Antibody Fv variants against a KTSC domain-containing protein from Hymenobacter

A tryptophan near the end of a short helix is the most distinctive residue of the site studied on this Hymenobacter KTSC domain-containing protein. Polar and acidic helix residues lie beside it, followed by strands rich in tyrosine. None of the antibodies was made or assayed, and all structures and binding effects are predictions.

Target sequence: MPYSLQTFQSIPFEQQVTVVWNEGKYIATRYEEEDTVGLYHMDGGFFVELYYDSYQNKMVERTNSFSDPEGLEDYTPYVKLNDLM

Starting Fv: VH: EVQLQESGPSLVKPSQTLSLTCSVTGDSISRYNWSWIRKFPGNKLEYMGYILDDRLKDYHPSLKSRISITRDTSKNQYYLQLNSVTTEDTATYYCARRFFKYWGQGTSVTVSS VL: DIVLTQSPATLSVTPGDSVSLSCRASQSVSTLVHWYQQKSHESPRLLIKYASELESGIPSRFSGSGSGTDFTLSINSVETEDFGMYFCQQDYLGEITFGGGTKLEIK

Predicted complex (target, then binder):
Amino acid sequence: MPYSLQTFQSIPFEQQVTVVWNEGKYIATRYEEEDTVGLYHMDGGFFVELYYDSYQNKMVERTNSFSDPEGLEDYTPYVKLNDLM
Amino acid sequence: EVQLQESGPSLVKPSQTLSLTCSVTGDSISRYNWSWIRKFPGNKLEYMGYILDDRLKDYHPSLKSRISITRDTSKNQYYLQLNSVTTEDTATYYCARRFFKYWGQGTSVTVSS
Amino acid sequence: DIVLTQSPATLSVTPGDSVSLSCRASQSVSTLVHWYQQKSHESPRLLIKYASELESGIPSRFSGSGSGTDFTLSINSVETEDFGMYFCQQDYLGEITFGGGTKLEIK
């Protein structure tokens, strides 16, 4: 069963990271200050950002998950919303 | 359907560089996490590393000094280079897509004089 | 490194027997353990993900359980096609390691 956004947000951080790496479809990367941010589309119809610390062995330090297309604003040149829906 | 196929030499001399290619069909390599895994004589599996994109990749600590994983999205291929090989690098090498649901058939590499 | 220890190393059974294979982690890995089967001359095949979730297309005689450090793969009524190697694997926070394997062979 694919995770819903609600179920995904309820699991521990460590499991969120593993689930995204194993099951997410990578879309794009952006850079935010000291972080590299990877954007993934999940089968349950939502998006997850993995924030990597670019200076410390590419460890994921936090996640951000959302279903609202406004969260894709920083990725506009790389993402066609119809292709993701 | 996603398919992976390893290619490269089956025999490499000690101190040389082992170079392998994984050719992927059925999906774009730009969309997933792609890995190299090897199986030693005696059935021990070792995860070697992954590449997500040119700047998001990492390697097993024991291999970091001599391994490189790269990709060519235009050919839908990714690559393993392992420098300074010894007989201890004799193994079957697999390319695989994480979650390790999709694997290549494996390519046997012997390191011998 | 997180070490996964599988036991027994070899398990000899008759088709129809039910078996359990053990995987123990050197530290807690939550439920982030996955199980693979590898037959001679084949690539590994994913059986169980996240300790207990049966992968699509895998027979229901396979099941998994555990969390933390102790994990079990169970096969109810072993069939002849089930003989081969079984590996556990963990991926807690990006570290990936495999267990040493259990060989399931015909008695």

Binder residues are marked HC (heavy chain) or LC (light chain) and numbered sequentially along each chain; unmarked residues belong to the target. Each candidate was built from and compared with the reference, the best design up to that point. In the starting model, the LC loops lay along the helix, CDR-H3 met Trp21 and Asn22, and CDR-H1 and CDR-H2 covered the strands.

The first candidate combined LC Tyr50 to Trp with LC Leu93 to Met and was strongly disfavored by the calculation. In CDR-L2, LC Tyr50 had rested on Val19 and hydrogen-bonded to Glu23, while LC Leu93 in CDR-L3 had covered Phe13 and Glu14. Tryptophan is bulkier and lacks the hydroxyl, a possible cause, but no reliable complex emerged to inspect.

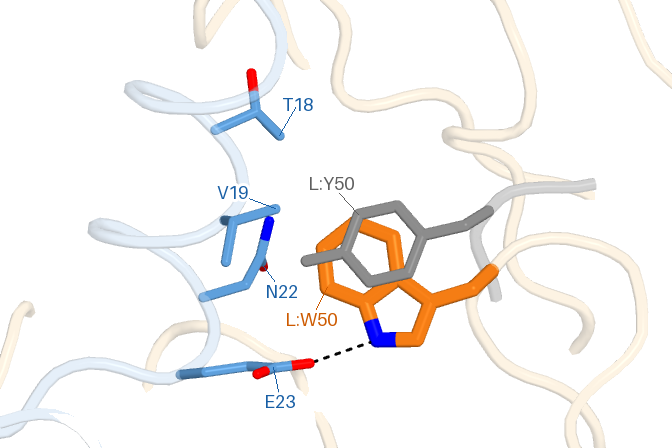
LC Tyr50 to Trp near Val19 and Glu23, with the old side chain gray, the new one orange and target residues blue. These views use one predicted model apiece and draw its polar contacts as dashes; only those that persist from model to model count as bonds in the text.

HC Leu56 to Phe, LC Tyr50 to Ala, LC Leu93 to Arg and LC Gly94 to Leu together ranked far lower. HC Leu56 in CDR-H2 had lain against Thr36 and Tyr52, and LC Gly94 had grazed Trp21. Alanine could not supply the LC Tyr50 hydrogen bond, although without a dependable binding geometry no single mutation could be blamed.

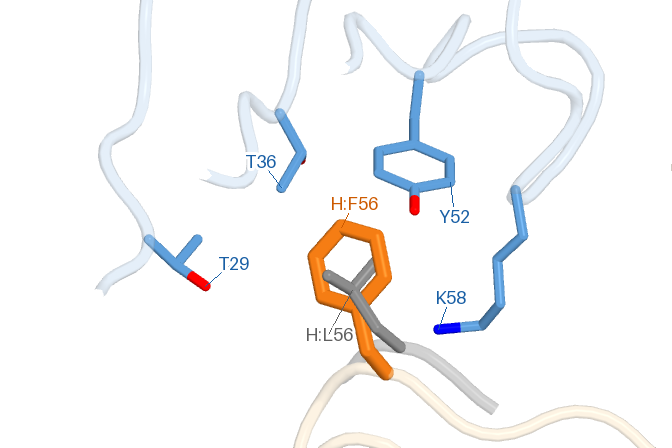
HC Leu56 to Phe near Thr36 and Tyr52.

Predicted binding was reduced by HC Ser30 to Asp, HC Arg31 to Tyr, LC Asp91 to Asn and LC Gly94 to Ser. In CDR-H1, HC Tyr31 kept the main-chain pairing with Tyr26 but lacked arginine's additional bonds to the Tyr26 and Ile27 backbone. Asn22 lost its hydrogen bonds to both LC position 91 and HC Arg98. These losses probably outweighed the new contact between LC Ser94 and Trp21.

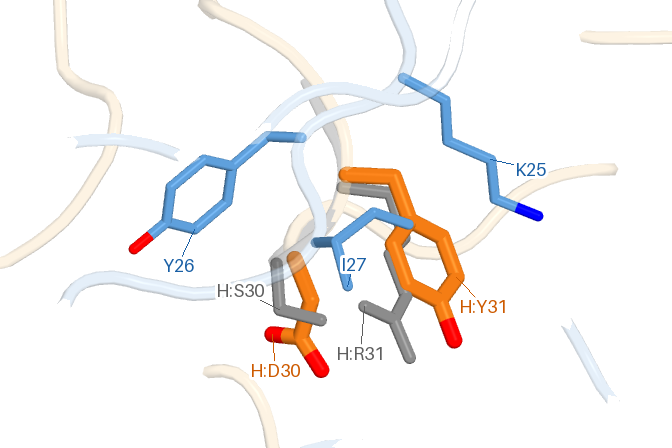
HC Arg31 to Tyr and HC Ser30 to Asp near Lys25, Tyr26 and Ile27.

A candidate carrying HC Tyr32 to Thr, HC Leu52 to Pro, HC Arg98 to Phe and LC Tyr50 to His also ranked lower. HC Pro52 gave up leucine's contacts with Tyr26 and Tyr40, HC Phe98 retained Trp21 but could not bond to Asn22, and LC His50 left Val19 and Glu23. The antibody shifted, detaching CDR-H1 from Lys25 and Tyr26.

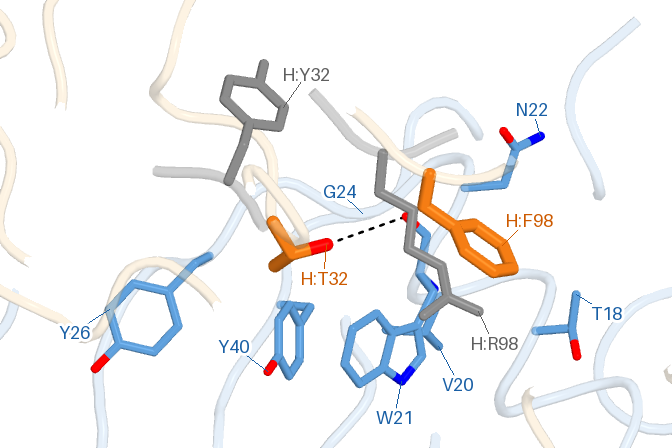
HC Arg98 to Phe and HC Tyr32 to Thr near Trp21, Asn22 and Tyr40.

With HC Tyr32 to Ile and LC Tyr92 to Trp, the Fv was predicted to bind much more weakly. The tyrosines had lain against Lys25 and Glu14, respectively. Branched isoleucine may cover the lysine chain less well than a flat ring, but the antibody could not be placed with confidence.

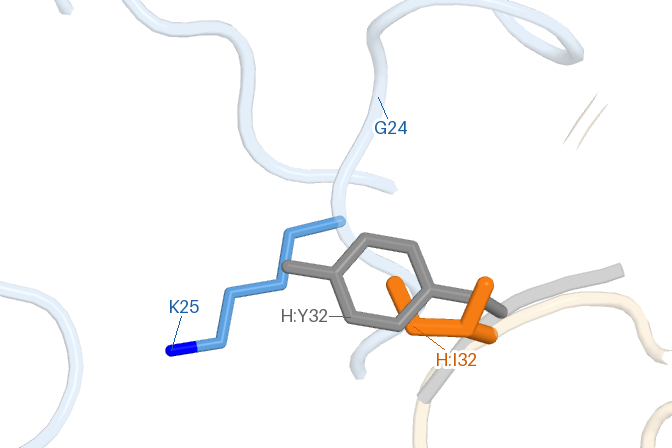
HC Tyr32 to Ile near Gly24 and Lys25.

HC Leu52 to Trp with LC Ile96 to Val was favored by the calculation and became the reference. The indole kept leucine's contacts with Tyr26 and Tyr40 and also reached Trp21, as did HC Tyr50, though HC Asp53 lost its bond to Tyr26. LC position 96 made no lasting contact either way, so fuller packing among the aromatic rings was the likelier explanation.

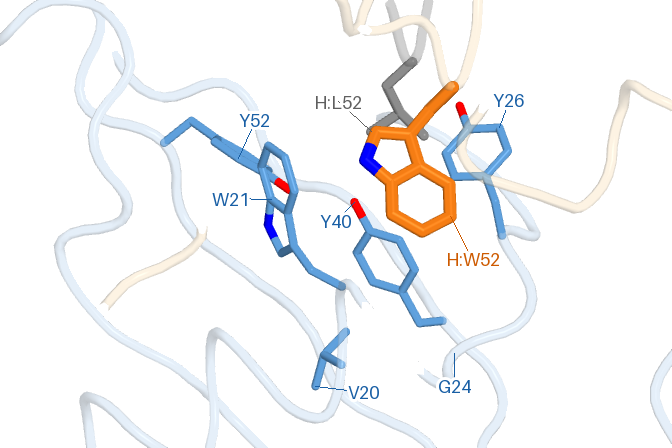
HC Leu52 to Trp among Trp21, Tyr26 and Tyr40.

The pair HC Tyr50 to Pro and HC Leu56 to Tyr was expected to hurt binding. Proline lost the Trp21 contact, and although HC Tyr56 picked it up, it surrendered Tyr26 and Thr36. The Fv moved, pulling HC Trp52 away from its aromatic partners, which suggested that the ring packing depended on the rest of CDR-H2.

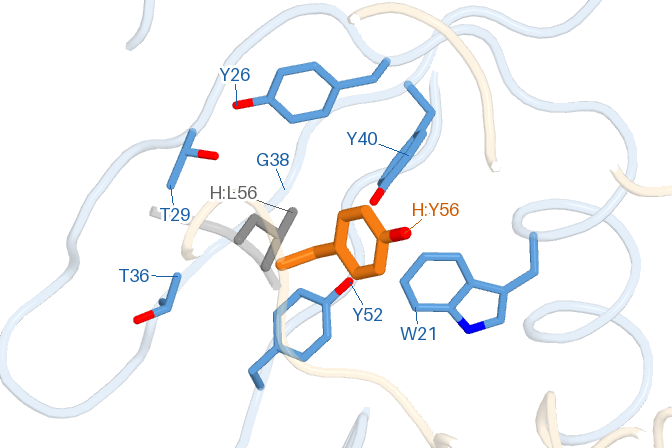
HC Leu56 to Tyr near Trp21, Tyr26, Thr36 and Tyr52.

Combining HC Arg55 to Thr with LC Tyr50 to Pro sharply reduced predicted binding. HC Thr55 only brushed Tyr31, against which arginine had packed. LC Pro50 lost Val19 and the hydrogen bonds to Asn22 and Glu23, and HC Arg98 also released Asn22, pointing to a broadly weakened hold on the helix.

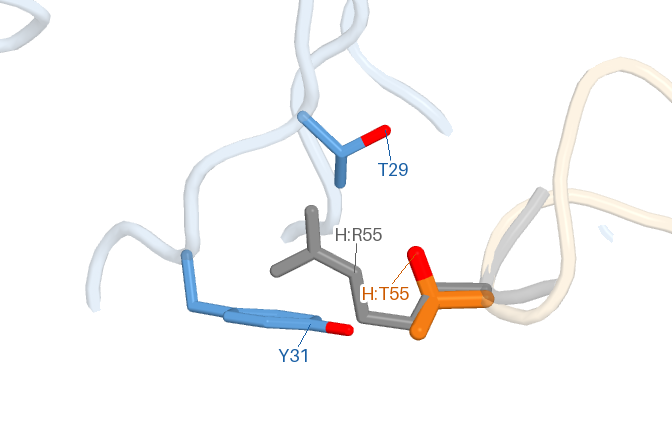
HC Arg55 to Thr near Thr29 and Tyr31.

HC Trp52 to Gln plus LC Asp91 to Leu ranked far lower, and no credible complex was obtained. Glutamine offered no ring to the aromatic patch, and leucine could not replace aspartate's hydrogen bond to Asn22. Either might have contributed.

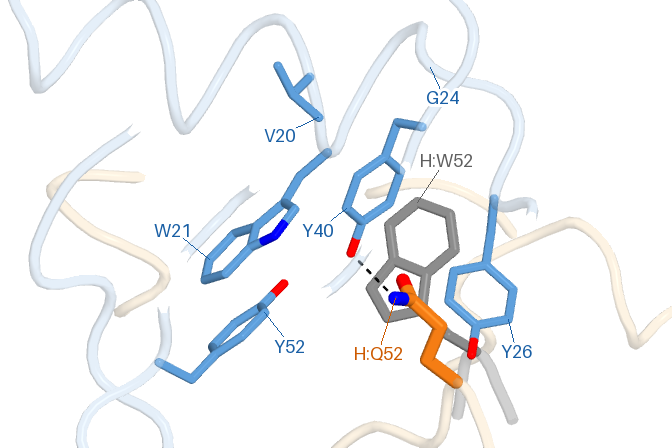
HC Trp52 to Gln near Trp21, Tyr26 and Tyr40.

Predicted binding was improved by HC Arg31 to Glu, HC Asn33 to Tyr, HC Asp53 to Pro and HC Leu56 to Arg, all of which were carried forward. HC Glu31 formed a salt bridge with Lys25 while preserving the backbone pairing with Tyr26. Whereas asparagine had only skimmed Trp21, HC Tyr33 packed against it and Tyr40 and hydrogen-bonded to the latter. HC Pro53 stayed on Tyr26, and HC Arg56 traded hydrophobic contacts for a bond to the Asn57 backbone. The Fv resettled with HC Trp52 against Tyr52 and Lys58. Charge pairing and ring packing plausibly both contributed.

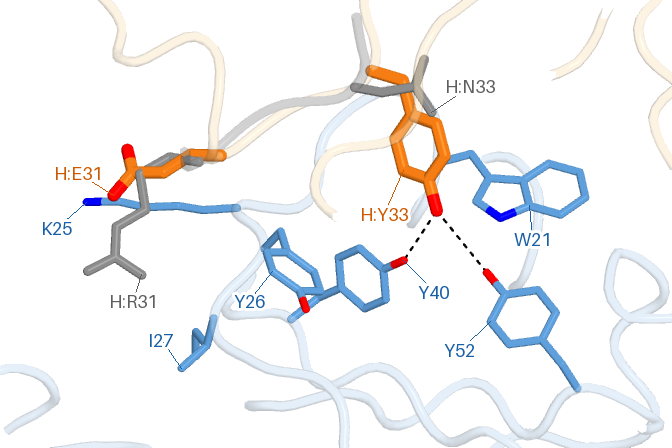
HC Arg31 to Glu and HC Asn33 to Tyr near Trp21, Lys25, Tyr26 and Tyr40.

The calculation disfavored HC Arg98 to Lys, LC Thr31 to Arg, LC Asp91 to Thr and LC Gly94 to Asn. HC Lys98 still lay against Trp21 and Asn22, but neither it nor LC Thr91 bonded to Asn22. LC Arg31 dropped threonine's bond to Gln15, and LC Tyr50 lost its bond to Glu23. New contacts from LC Asn94 to Trp21 and the Lys58 backbone apparently did not compensate.

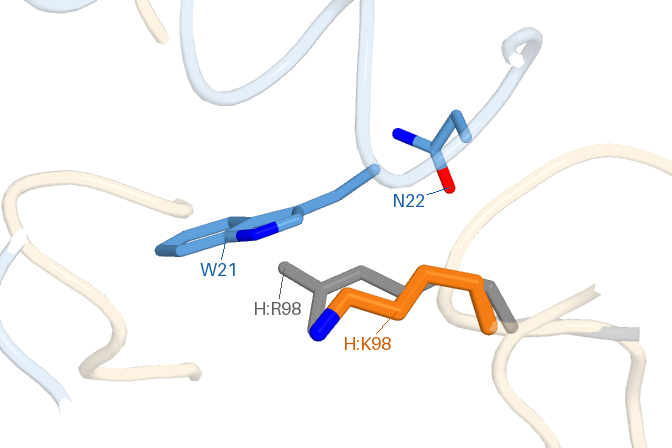
HC Arg98 to Lys beside Trp21 and Asn22.

HC Tyr32 to Asp with HC Arg56 to Asn was predicted to bind far more weakly. Aspartate barely reached Gly24 and Lys25, which the ring had covered, and HC Glu31 lost its salt bridge. HC Asn56 bonded to Lys58 in place of Asn57. Although HC Asp27 now paired with Lys25, added negative charge seemed a poor substitute for the ring.

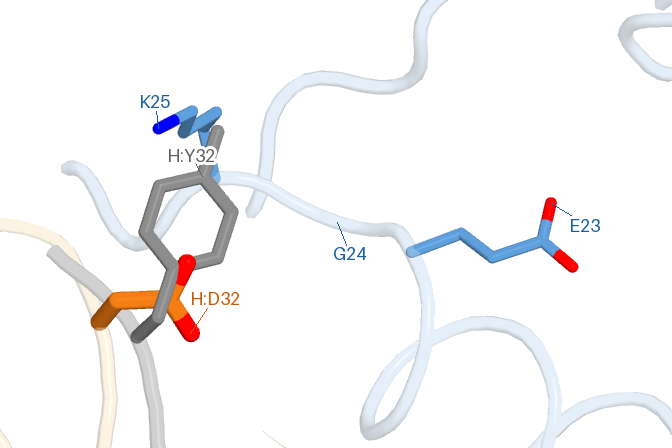
HC Tyr32 to Asp near Gly24 and Lys25.

HC Arg98 to Phe and LC Asp91 to Gln left predicted binding essentially unchanged, and the reference was retained. Phenylalanine kept Trp21 but lost Asn22, while LC Gln91 maintained a hydrogen bond to Asn22 and packed against Thr18. One good side-chain partner for Asn22 may therefore have sufficed.

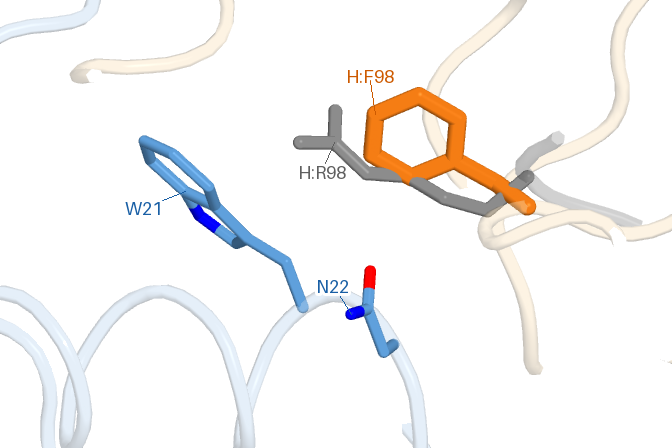
HC Arg98 to Phe beside Trp21 and Asn22.

The set HC Tyr33 to Pro, HC Trp52 to Gly, HC Pro53 to Asn and HC Arg55 to Gly was strongly disfavored. HC Pro33 lost Tyr40 and nearly all contact with Trp21, HC Gly52 left Tyr52 and Lys58, and HC Arg98 released Asn22. HC Asn53 still met Tyr26, and HC Arg55 had held no stable contact, so removing both rings was the more probable cause.

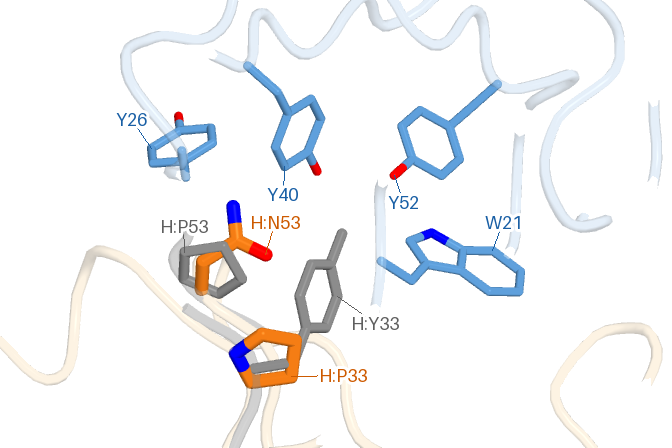
HC Tyr33 to Pro and HC Pro53 to Asn near Trp21, Tyr26 and Tyr40.

HC Tyr32 to His with HC Phe99 to Gly ranked higher and became the reference. Histidine kept a ring against Lys25 and added a hydrogen bond to the Gly24 backbone, although the HC Glu31 salt bridge was lost. Glycine removed a CDR-H3 side chain that no longer engaged the target. The contacts did not establish which mutation mattered more.

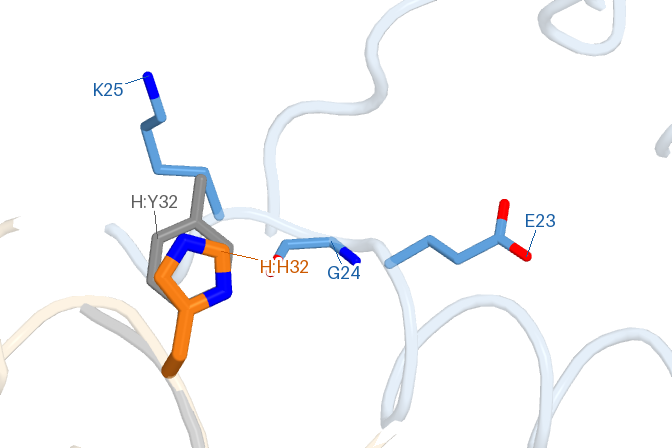
HC Tyr32 to His near Gly24 and Lys25.

For HC His32 to Tyr with HC Trp52 to Gly, predicted binding was about the same, and neither mutation was kept. Tyrosine again covered Gly24 and Lys25, and the salt bridge returned. HC Gly52 made no contact, but HC Tyr33 gained a bond to Tyr52 while losing one to Trp21. The indole thus appeared dispensable here, perhaps because HC Tyr33 remained.

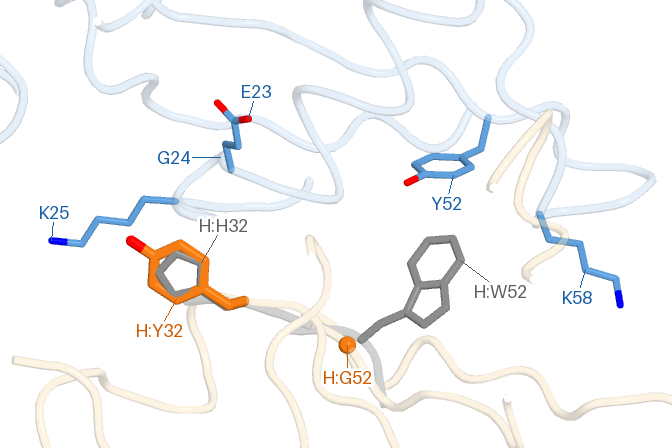
HC His32 to Tyr and HC Trp52 to Gly near Gly24, Lys25, Tyr52 and Lys58.

HC Asp58 to Glu together with LC Leu32 to Ser ranked lower. The longer acid formed a salt bridge with Lys58, but serine in CDR-L1 gave up leucine's packing against Glu14, Gln15 and Thr18. Covering the helix was probably worth more than the added charge pair.

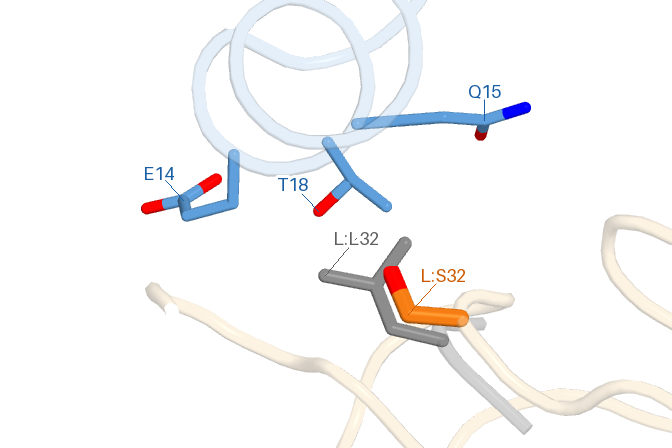
LC Leu32 to Ser near Glu14, Gln15 and Thr18.

The best design overall was the reference established by HC Tyr32 to His and HC Phe99 to Gly. It ranked far above the starting Fv and had a confidently modelled interface. It also carried HC Glu31, HC Tyr33, HC Trp52, HC Pro53, HC Arg56 and LC Val96.

Final Fv: VH: EVQLQESGPSLVKPSQTLSLTCSVTGDSISEHYWSWIRKFPGNKLEYMGYIWPDRRKDYHPSLKSRISITRDTSKNQYYLQLNSVTTEDTATYYCARRGFKYWGQGTSVTVSS VL: DIVLTQSPATLSVTPGDSVSLSCRASQSVSTLVHWYQQKSHESPRLLIKYASELESGIPSRFSGSGSGTDFTLSINSVETEDFGMYFCQQDYLGEVTFGGGTKLEIK

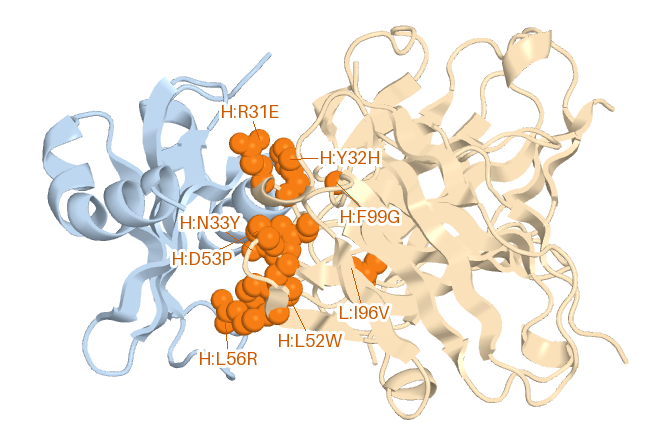
The final complex, with the target pale blue, the binder pale orange and side chains that differ from the start as orange spheres.

The predictions favored a binder that covered both the helix and the neighboring aromatic patch, though no mutation was examined alone. On the helix, they favored tyrosine at LC 50 for Val19 and Glu23, leucine at LC 32 for Gln15 and Thr18, and a hydrogen-bonding partner for Asn22, supplied by aspartate or glutamine at LC 91 and supported by HC Arg98. Trp21 and Tyr40 were best served by an aromatic side chain, ultimately HC Tyr33, beside which HC Trp52 appeared optional. At the strand edge, the preferred arrangement was histidine or tyrosine at HC 32 against Lys25, with HC Glu31 pairing its backbone with Tyr26. The changes to avoid, judging from the disfavored combinations, were replacing LC Tyr50, shrinking LC Leu32, removing the ring at HC 32, stripping both HC Tyr33 and HC Trp52, and leaving Asn22 without a side-chain hydrogen bond.